The surface this nanobody covers is made mostly of loops, with some helix alongside, and it offers small or nonpolar side chains and exposed backbone. It belongs to a protein annotated as a serine protease from Streptomycetaceae. All structures and binding outcomes described here come from computation, and none has been measured.

Target sequence: MPWTHALTAAGLAVAAALGLPAQEAVPAASGSRLVLTLHSGESTSGRVQGSVVLECDPDGGSHPHPATACAALRAARGDLSAVRATRGVMCPMIYAPVTGEARGDWGGRTVRFTRTYGNRCSAAGESGGVFGF

Starting nanobody: EVQLVESGGGLVQAGGSLRLFCAASGFTSSRDGFAWLRQAPGKRREWVALIYYLGITSYADSVKDRFTISRDNAKNTVSLQMNSLKPEDTAIYFCARLRPGRTPLWGQGTQVTVSS

Structure prediction before any mutation:
Amino acid sequence: MPWTHALTAAGLAVAAALGLPAQEAVPAASGSRLVLTLHSGESTSGRVQGSVVLECDPDGGSHPHPATACAALRAARGDLSAVRATRGVMCPMIYAPVTGEARGDWGGRTVRFTRTYGNRCSAAGESGGVFGF
Amino acid sequence: EVQLVESGGGLVQAGGSLRLFCAASGFTSSRDGFAWLRQAPGKRREWVALIYYLGITSYADSVKDRFTISRDNAKNTVSLQMNSLKPEDTAIYFCARLRPGRTPLWGQGTQVTVSS
């Protein structure tokens, strides 16, 4: 408040031209790599139903749908808790819980994630395909 | 509205194979979930196989490794390949479309009879 600077505002066009700092590409830390595991039940202590490696940028690994899974994670900036559910997925009304676990690296940051889903269909749909194995 | 029509049932000797088909008329999408259920005389209807988003499948323990569910989204069909059939597999088999937060829609069923 005590400092009034005479802002030489060249108008909106000049502000847009001076713009945002160049958006530096985030350095690719050799891509991203997650080990994804589905456990039977409501914790990671249950029987492993499946485990895959998901690689992103470039998309691959042993995940059967790496493009779908990586797209979901990119939209959430690697935060599995922020991944948007796939719209219109039709799942049974059956409680057969599975717990999804993700561990690894997303763009140089450690990922540790666990979530219980009501069934395997919900795990795939609610995770945007990340747990779609 | 989607209608489901099952076909491919019949009489088969134990150890044999059958392939059931489910034609889904009307609009469906790759995000639809489908199931095969069966009901033997005097028994409750039970889930046999499910296929849903991303082609993920699930099977009842009693049919695991003998039955295979598959889906052709371009033809709006779901099939159930049944191998190594046993007399206890005798039932009316129903195809069902799964619905979010609702009971499944299913067809009239097709009879499978497995004789010894």
């Amino acid at each position: 408040m005590p400092w009034t600077h005479a802002l030489t505002a060249a108008g909106l066009a000049v502000a847009a031209a001076l713009g945002l700092p160049a958006q530096e590409a985030v350095p690719a830390a050799s891509g991203s790599r997650l080990v994804l595991t589905l456990h039977s039940g409501e914790s990671t202590s249950g029987r492993v139903q499946g485990s895959v490696v998901l690689e992103c940028d470039p998309d691959g690994g042993s995940h059967p749908h790496p493009a779908t899974a990586c797209a979901a994670l990119r939209a959430a900036r690697g935060d599995l808790s922020a991944v948007r559910a796939t719209r219109g997925v039709m799942c049974p009304m059956i409680y057969a819980p599975v717990t999804g676990e993700a561990r690894g690296d997303w763009g140089g940051r450690t990922v540790r994630f666990t979530r219980t889903y009501g069934n395997r269909c919900s795990a795939a749909g609610e995770s945007g395909g990340v747990f779609g194995f | 509205e989607v209608q489901l029509v099952e076909s491919g049932g019949g009489l088969v000797q134990a150890g044999g194979s059958l392939r059931l088909f489910c034609a889904a008329s009307g609009f469906t999408s790759s995000r639809d979930g489908f199931a095969w259920l069966r009901q033997a005389p005097g028994k409750r209807r039970e889930w046999v196989a499910l296929i849903y988003y991303l082609g993920i499948t699930s099977y009842a323990d009693s049919v695991k490794d003998r039955f295979t569910i598959s889906r052709d989204n371009a033809k709006n069909t779901v099939s159930l390949q049944m191998n190594s059939l046993k007399p206890e597999d005798t039932a009316i088999y129903f195809c069902a479309r799964l619905r979010p937060g609702r009971t499944p829609l299913w067809g009239q069923g097709t009879q499978v009879t497995v004789s010894s």

Residues are numbered sequentially along each chain, without an antibody numbering scheme. At the start, the binder's CDR1 and CDR3 meet the target loop around Met90, while CDR2 reaches from His65 and Thr86 across to Cys121 and Phe133. Each variant is compared with the parent sequence, meaning the best design up to that point.

What does R31G do in CDR1? It gives a better predicted binder and becomes the parent sequence. The binder's Arg31 lies against the target's Thr86, Gly88 and Val89 and hydrogen-bonds to the Arg87 backbone. Glycine gives all of this up, keeping only a backbone-to-backbone hydrogen bond with Met90. The lost contacts do not explain the gain, but they suggest that the arginine side chain is dispensable.

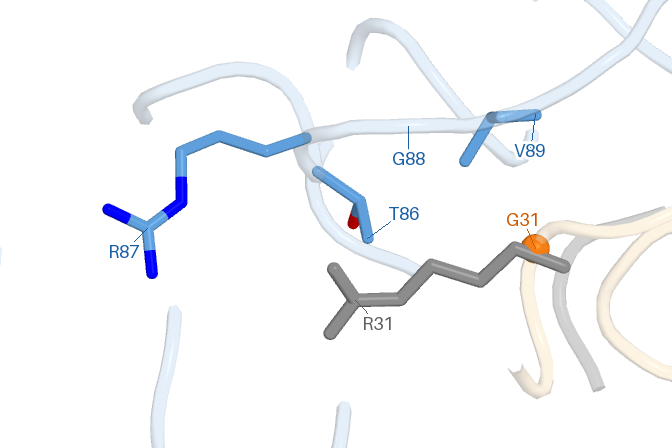
R31G beside target Thr86, Arg87, Gly88 and Val89, with the old side chain gray, the new one orange and the target's residues blue. In every panel, a dashed line is a polar contact in that particular model; the discussion ignores those that don't recur across predictions.

How does G55D/S58Y fare in CDR2? Predicted affinity increases, and both replacements are carried forward. Neither original residue touches the target consistently. Asp55 now grazes the target's His65, Tyr58 rests against Pro92, and the binder's Thr57 gains a backbone hydrogen bond to Arg120. An aromatic ring against proline is a favorable pairing and a plausible source of the gain, though neither replacement is tested alone.

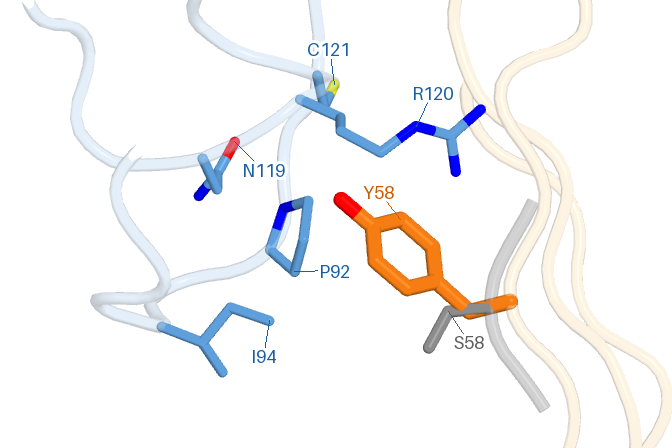
S58Y with target Pro92, Ile94, Asn119, Arg120 and Cys121.

What happens with Y52R/Y53R? This variant is a far poorer predicted binder, and the parent stays. The binder's Tyr52 normally covers the target's Met90, Cys91, Pro92 and Cys121, while Tyr53 hydrogen-bonds to Thr86 and lies against Val89, Ala124 and Gly125. With the arginines, no reliable binding position emerges. Flexible, charged chains probably substitute badly for rings on such nonpolar ground.

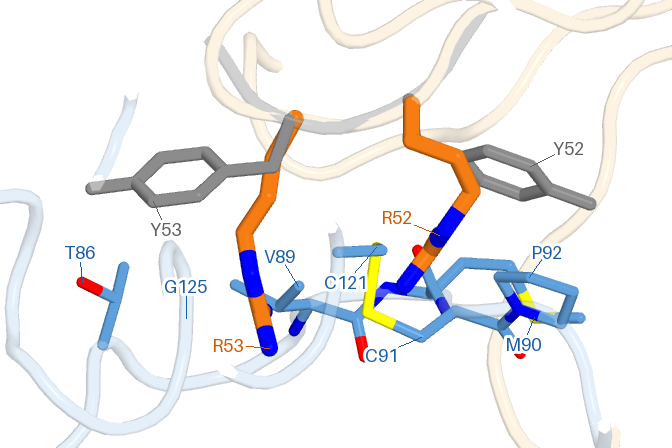
Y52R/Y53R overlaid on the parent's pose, with target Thr86, Val89, Met90, Cys91, Pro92, Cys121 and Gly125.

And G31F/L54H? Predicted affinity decreases sharply, and the complex cannot be modelled with confidence. In the parent, the binder's Leu54 fits against the target's His65 and Gly129, with its backbone hydrogen-bonded to His65. Histidine is more polar and differently shaped, while phenylalanine adds bulk beside the bond from position 31 to Met90. Either could be responsible.

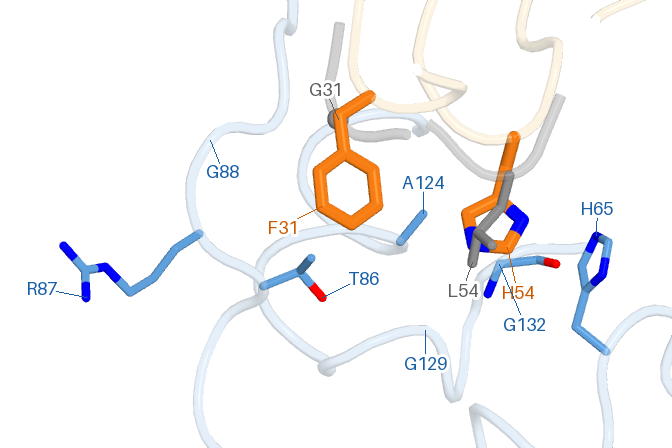
G31F/L54H among target His65, Thr86, Arg87, Gly88, Ala124, Gly129 and Gly132.

What about D32Y, one step along CDR1? The result is a much poorer predicted binder. The binder's Asp32 only brushes the target's Gly88 and Met90, and tyrosine finds no lasting contact. Meanwhile, neighboring Gly31 loses its backbone bond to Met90. Position 32 may therefore matter by shaping the loop, despite touching so little.

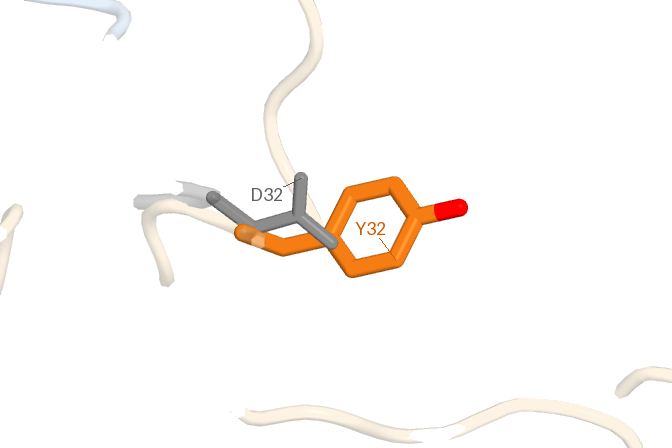
D32Y, with no target residue near enough to be drawn.

Where does Y52F/R99N leave us? Predicted affinity is essentially unchanged, so the parent is retained. The binder's Phe52 covers the same target residues as tyrosine, namely Met90, Cys91, Pro92 and Cys121. In CDR3, Asn99 skims Met90 just as arginine does. The ring at position 52 appears to do its work without the hydroxyl.

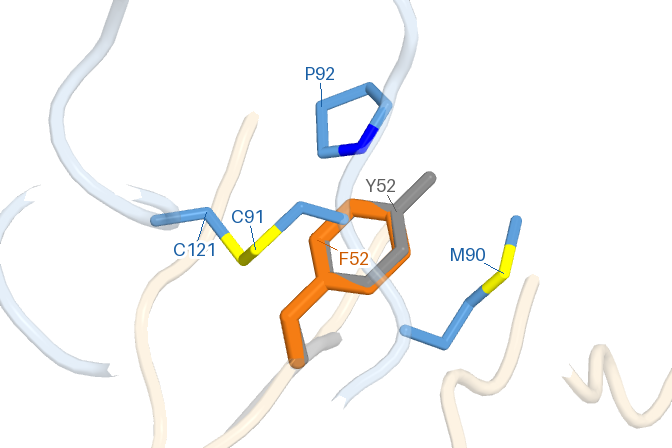
Y52F with target Met90, Cys91, Pro92 and Cys121.

How does the single replacement L54Y compare? Predicted affinity decreases steeply. The binder's Tyr54 touches the target's His65, Ala124 and Gly132, but the backbone bond to His65 and the contact with Gly129 disappear. The binder's Tyr52 also leaves Cys121, and Thr57 loses its bond to Arg120. New contacts from Tyr58 to the target's Ile94 and from Pro100 to Val89 do not compensate. The larger ring seems to shift CDR2 out of place.

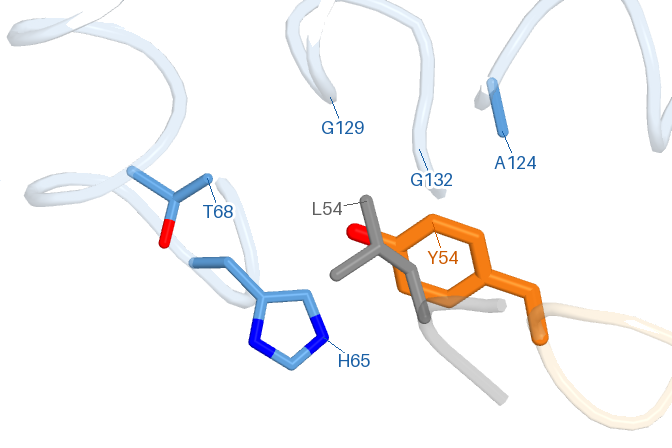
L54Y with target His65, Thr68, Ala124, Gly129 and Gly132.

What follows from I56E/L98M? It makes a far poorer predicted binder, with no dependable placement on the target. The binder's Ile56 ordinarily nestles against the target's Arg120, Cys121 and Ala124, and Leu98 against Met90. Although glutamate might pair with arginine, it would also bring charge into a nonpolar contact. That is the likelier cost, but the methionine cannot be excluded.

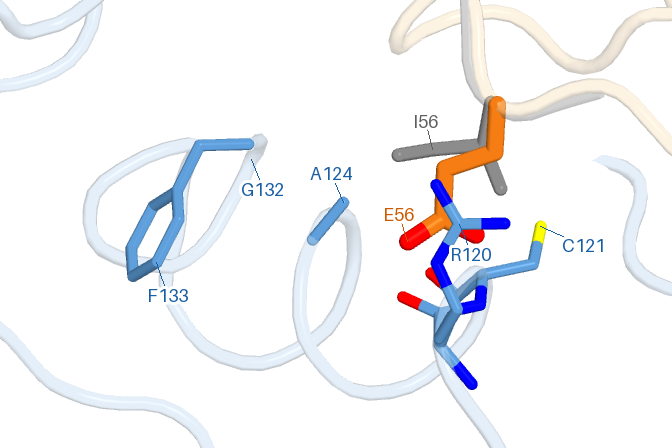
I56E overlaid on the parent's pose, with target Arg120, Cys121, Ala124, Gly132 and Phe133.

What is the effect of Y53I/R99P? Predicted affinity decreases greatly, and the binding position is again uncertain. Isoleucine at binder position 53 cannot hydrogen-bond to the target's Thr86 and lacks the flat ring that lies along Ala124 and Gly125. Position 99 hardly meets Met90, but proline restricts the backbone and could also distort CDR3.

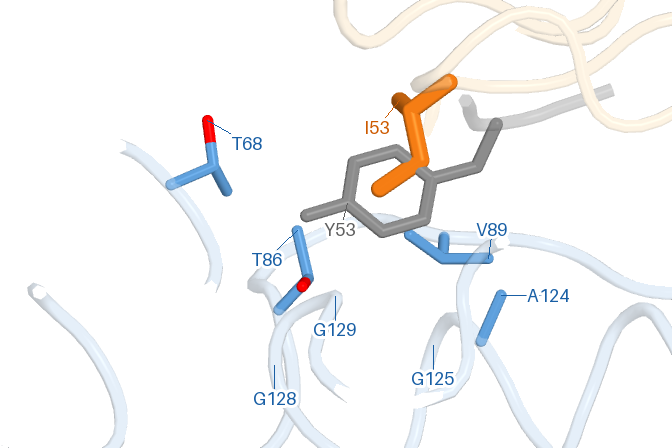
Y53I with target Thr68, Thr86, Val89, Ala124, Gly125, Gly128 and Gly129.

How does G31L/P100K turn out? It is a better predicted binder and takes over as the parent sequence. The binder's Leu31 keeps the backbone bond to the target's Met90 and adds contact with Gly88 and Val89. In CDR3, Pro100 touches only Met90, whereas Lys100 extends across Gly88 and Val89 too, presumably using the hydrocarbon part of its chain. Fuller coverage of this loop may explain the gain, which belongs to the pair.

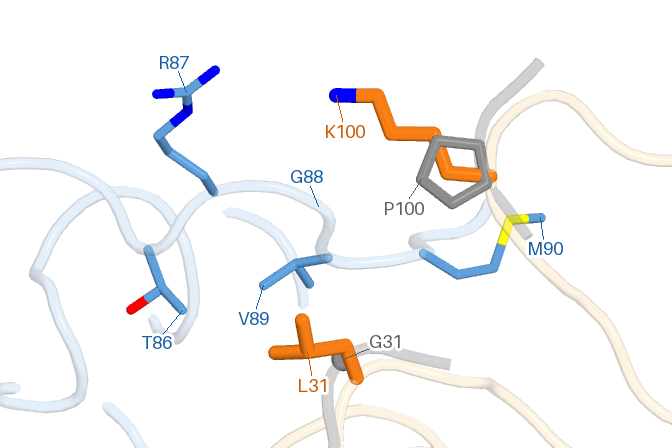
G31L/P100K with target Thr86, Arg87, Gly88, Val89 and Met90.

What does D32E/Y58K do to this new parent? Predicted affinity decreases markedly. The binder's Glu32, like aspartate, just reaches the target's Met90. Tyr58, however, has been resting on Pro92 and hydrogen-bonding to the Cys121 backbone, and lysine does neither. The binder's Tyr52 also slips off Met90 and Cys91, and Ile56 off Cys121, although Leu98 reaches Pro92. Losing the ring plausibly loosens CDR2, but the change at 32 may contribute.

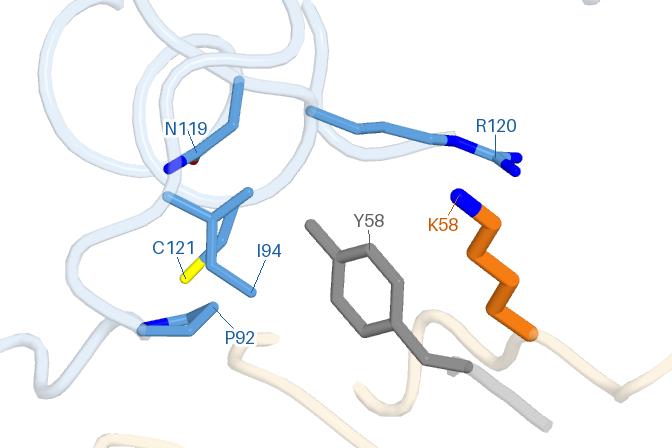
Y58K with target Pro92, Ile94, Asn119, Arg120 and Cys121.

And Y52V/Y53H? This is a poorer predicted binder, though the drop is more moderate. The binder's Val52 retains only the target's Cys121, while His53 keeps Thr86 and Val89 but loses the hydrogen bond and the reach to Ala124 and Gly125. Elsewhere, the binder's Leu50 moves onto Pro92 and Tyr58 onto Cys121, as Ile56 leaves Cys121 and Lys100 leaves Met90. The smaller side chains apparently leave the site underfilled.

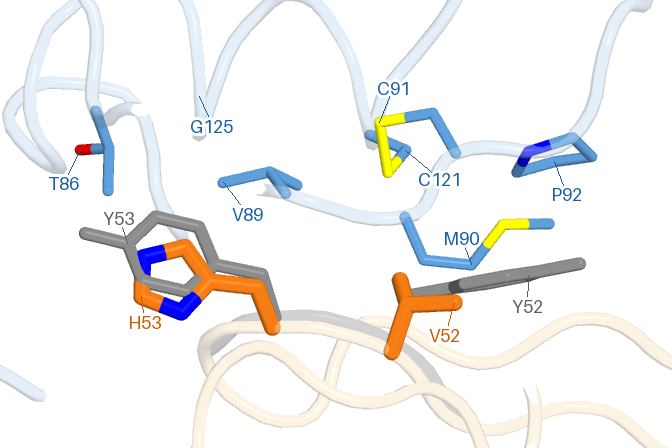
Y52V/Y53H with target Thr86, Val89, Met90, Cys91, Pro92, Cys121 and Gly125.

What comes of L54K/Y58F? A much poorer predicted binder results. The binder's Lys54 still touches the target's His65, but loses the backbone bond to it and the contacts with Gly129 and Gly132. Phe58 lies against Pro92 and Cys121, yet has no hydroxyl to offer the Cys121 backbone. The bond from the binder's Thr57 to Arg120 also goes, suggesting a weakened hold along CDR2.

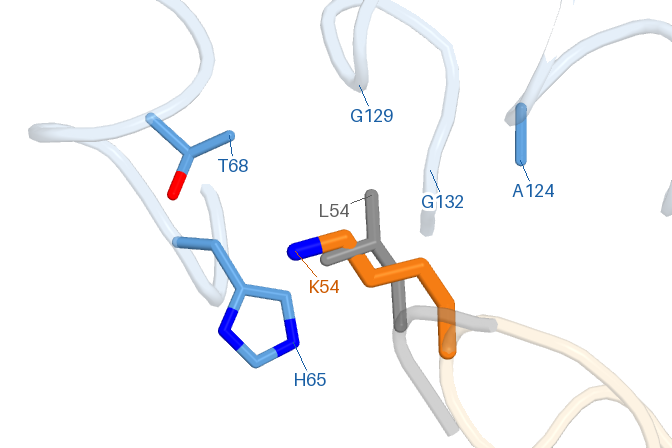
L54K with target His65, Thr68, Ala124, Gly129 and Gly132.

How does L54I/Y58F behave? Predicted affinity again decreases sharply. The binder's Ile54 touches the target's His65 and Gly132, but misses Gly129 and the backbone bond, while Phe58 scarcely reaches Pro92. The binder's Ile56, Thr57 and Lys100 lose their links to Cys121, Arg120 and Met90, respectively. Isoleucine branches closer to the backbone than leucine, so shape may matter here. Because this variant and the previous one share Y58F, the missing hydroxyl could also account for both.

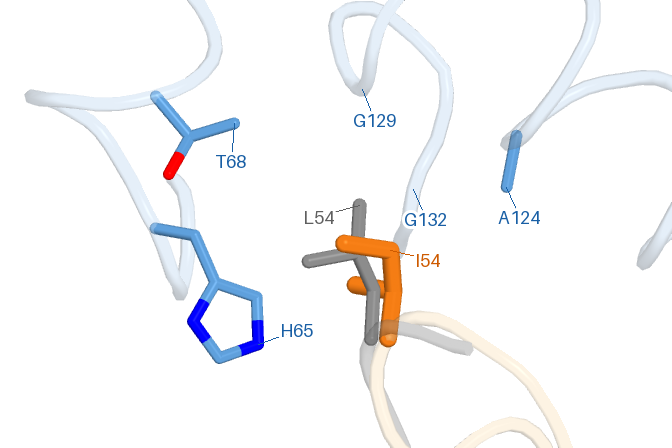
L54I with target His65, Thr68, Ala124, Gly129 and Gly132.

What happens under L31F/Y52N? The variant is a far poorer predicted binder and settles into no trustworthy arrangement. Small, polar asparagine at binder position 52 is unlikely to cover the target's Met90, Cys91, Pro92 and Cys121 as a ring does. Phenylalanine at 31 may also crowd Gly88 and Val89, though it never appears without a second replacement.

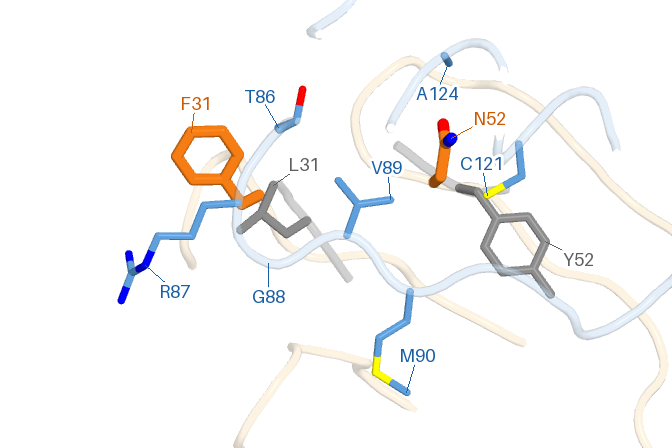
L31F/Y52N with target Thr86, Arg87, Gly88, Val89, Met90, Cys121 and Ala124.

What should we expect of Y52R/D55R? Predicted affinity decreases heavily, and the model cannot place the binder convincingly. Arginine again replaces the binder's ring on the nonpolar patch around the target's Pro92. At position 55, the charge is reversed beside a faint contact with His65. Both variants containing Arg52 fare badly, which points toward that position without isolating it.

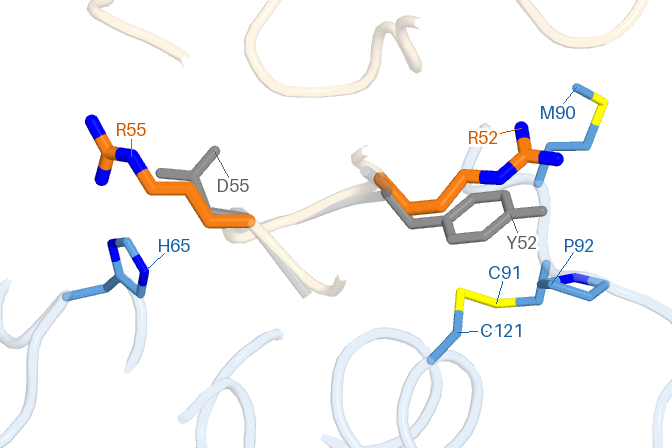
Y52R/D55R with target His65, Met90, Cys91, Pro92 and Cys121.

What does T103R change in CDR3? Predicted affinity stays about the same, and the parent stands. Neither threonine nor arginine at this binder position makes sustained contact with the target, so the added charge probably has little to act on.

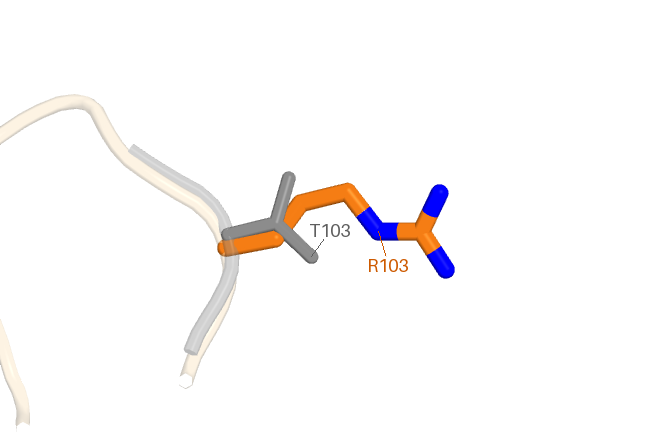
T103R, with no target residue close enough to be shown.

The best design overall is thus the G31L/P100K variant. It differs from the start by R31L/G55D/S58Y/P100K and is a far better predicted binder, with a confidently modelled interface.

Final nanobody: EVQLVESGGGLVQAGGSLRLFCAASGFTSSLDGFAWLRQAPGKRREWVALIYYLDITYYADSVKDRFTISRDNAKNTVSLQMNSLKPEDTAIYFCARLRKGRTPLWGQGTQVTVSS

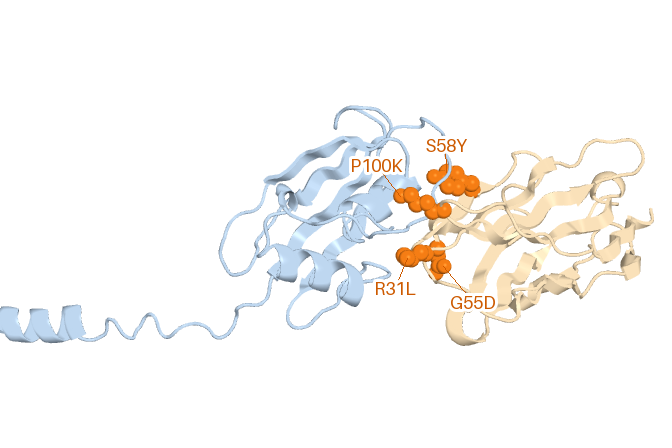
The whole final complex, with the target pale blue, the binder pale orange and side chains that differ from the start as orange spheres.

The predictions favor a binder whose CDR2 combines close nonpolar packing with hydrogen bonds. Binder position 52 suits an aromatic ring, tyrosine or phenylalanine, over the target's Met90, Cys91, Pro92 and Cys121. Tyrosine is favored at 53, bonding to Thr86, and at 58, covering Pro92 and bonding to the Cys121 backbone. Leucine fits best at 54, beside His65, Gly129 and Gly132, and isoleucine serves at 56, between Arg120 and Phe133. The binder's backbone contributes bonds from 54 to His65, from 57 to Arg120 and from 31 to Met90. Around the target's Gly88, Val89 and Met90, the favored combination is the binder's Leu31, Leu98 and Lys100.

The predictions disfavor tyrosine at binder positions 32 and 54, each tested alone. Evidence from paired replacements also argues against shrinking the rings at 52 and 53, placing charge at 52, 53, 54, 56 or 58, and dropping the hydroxyl at 58.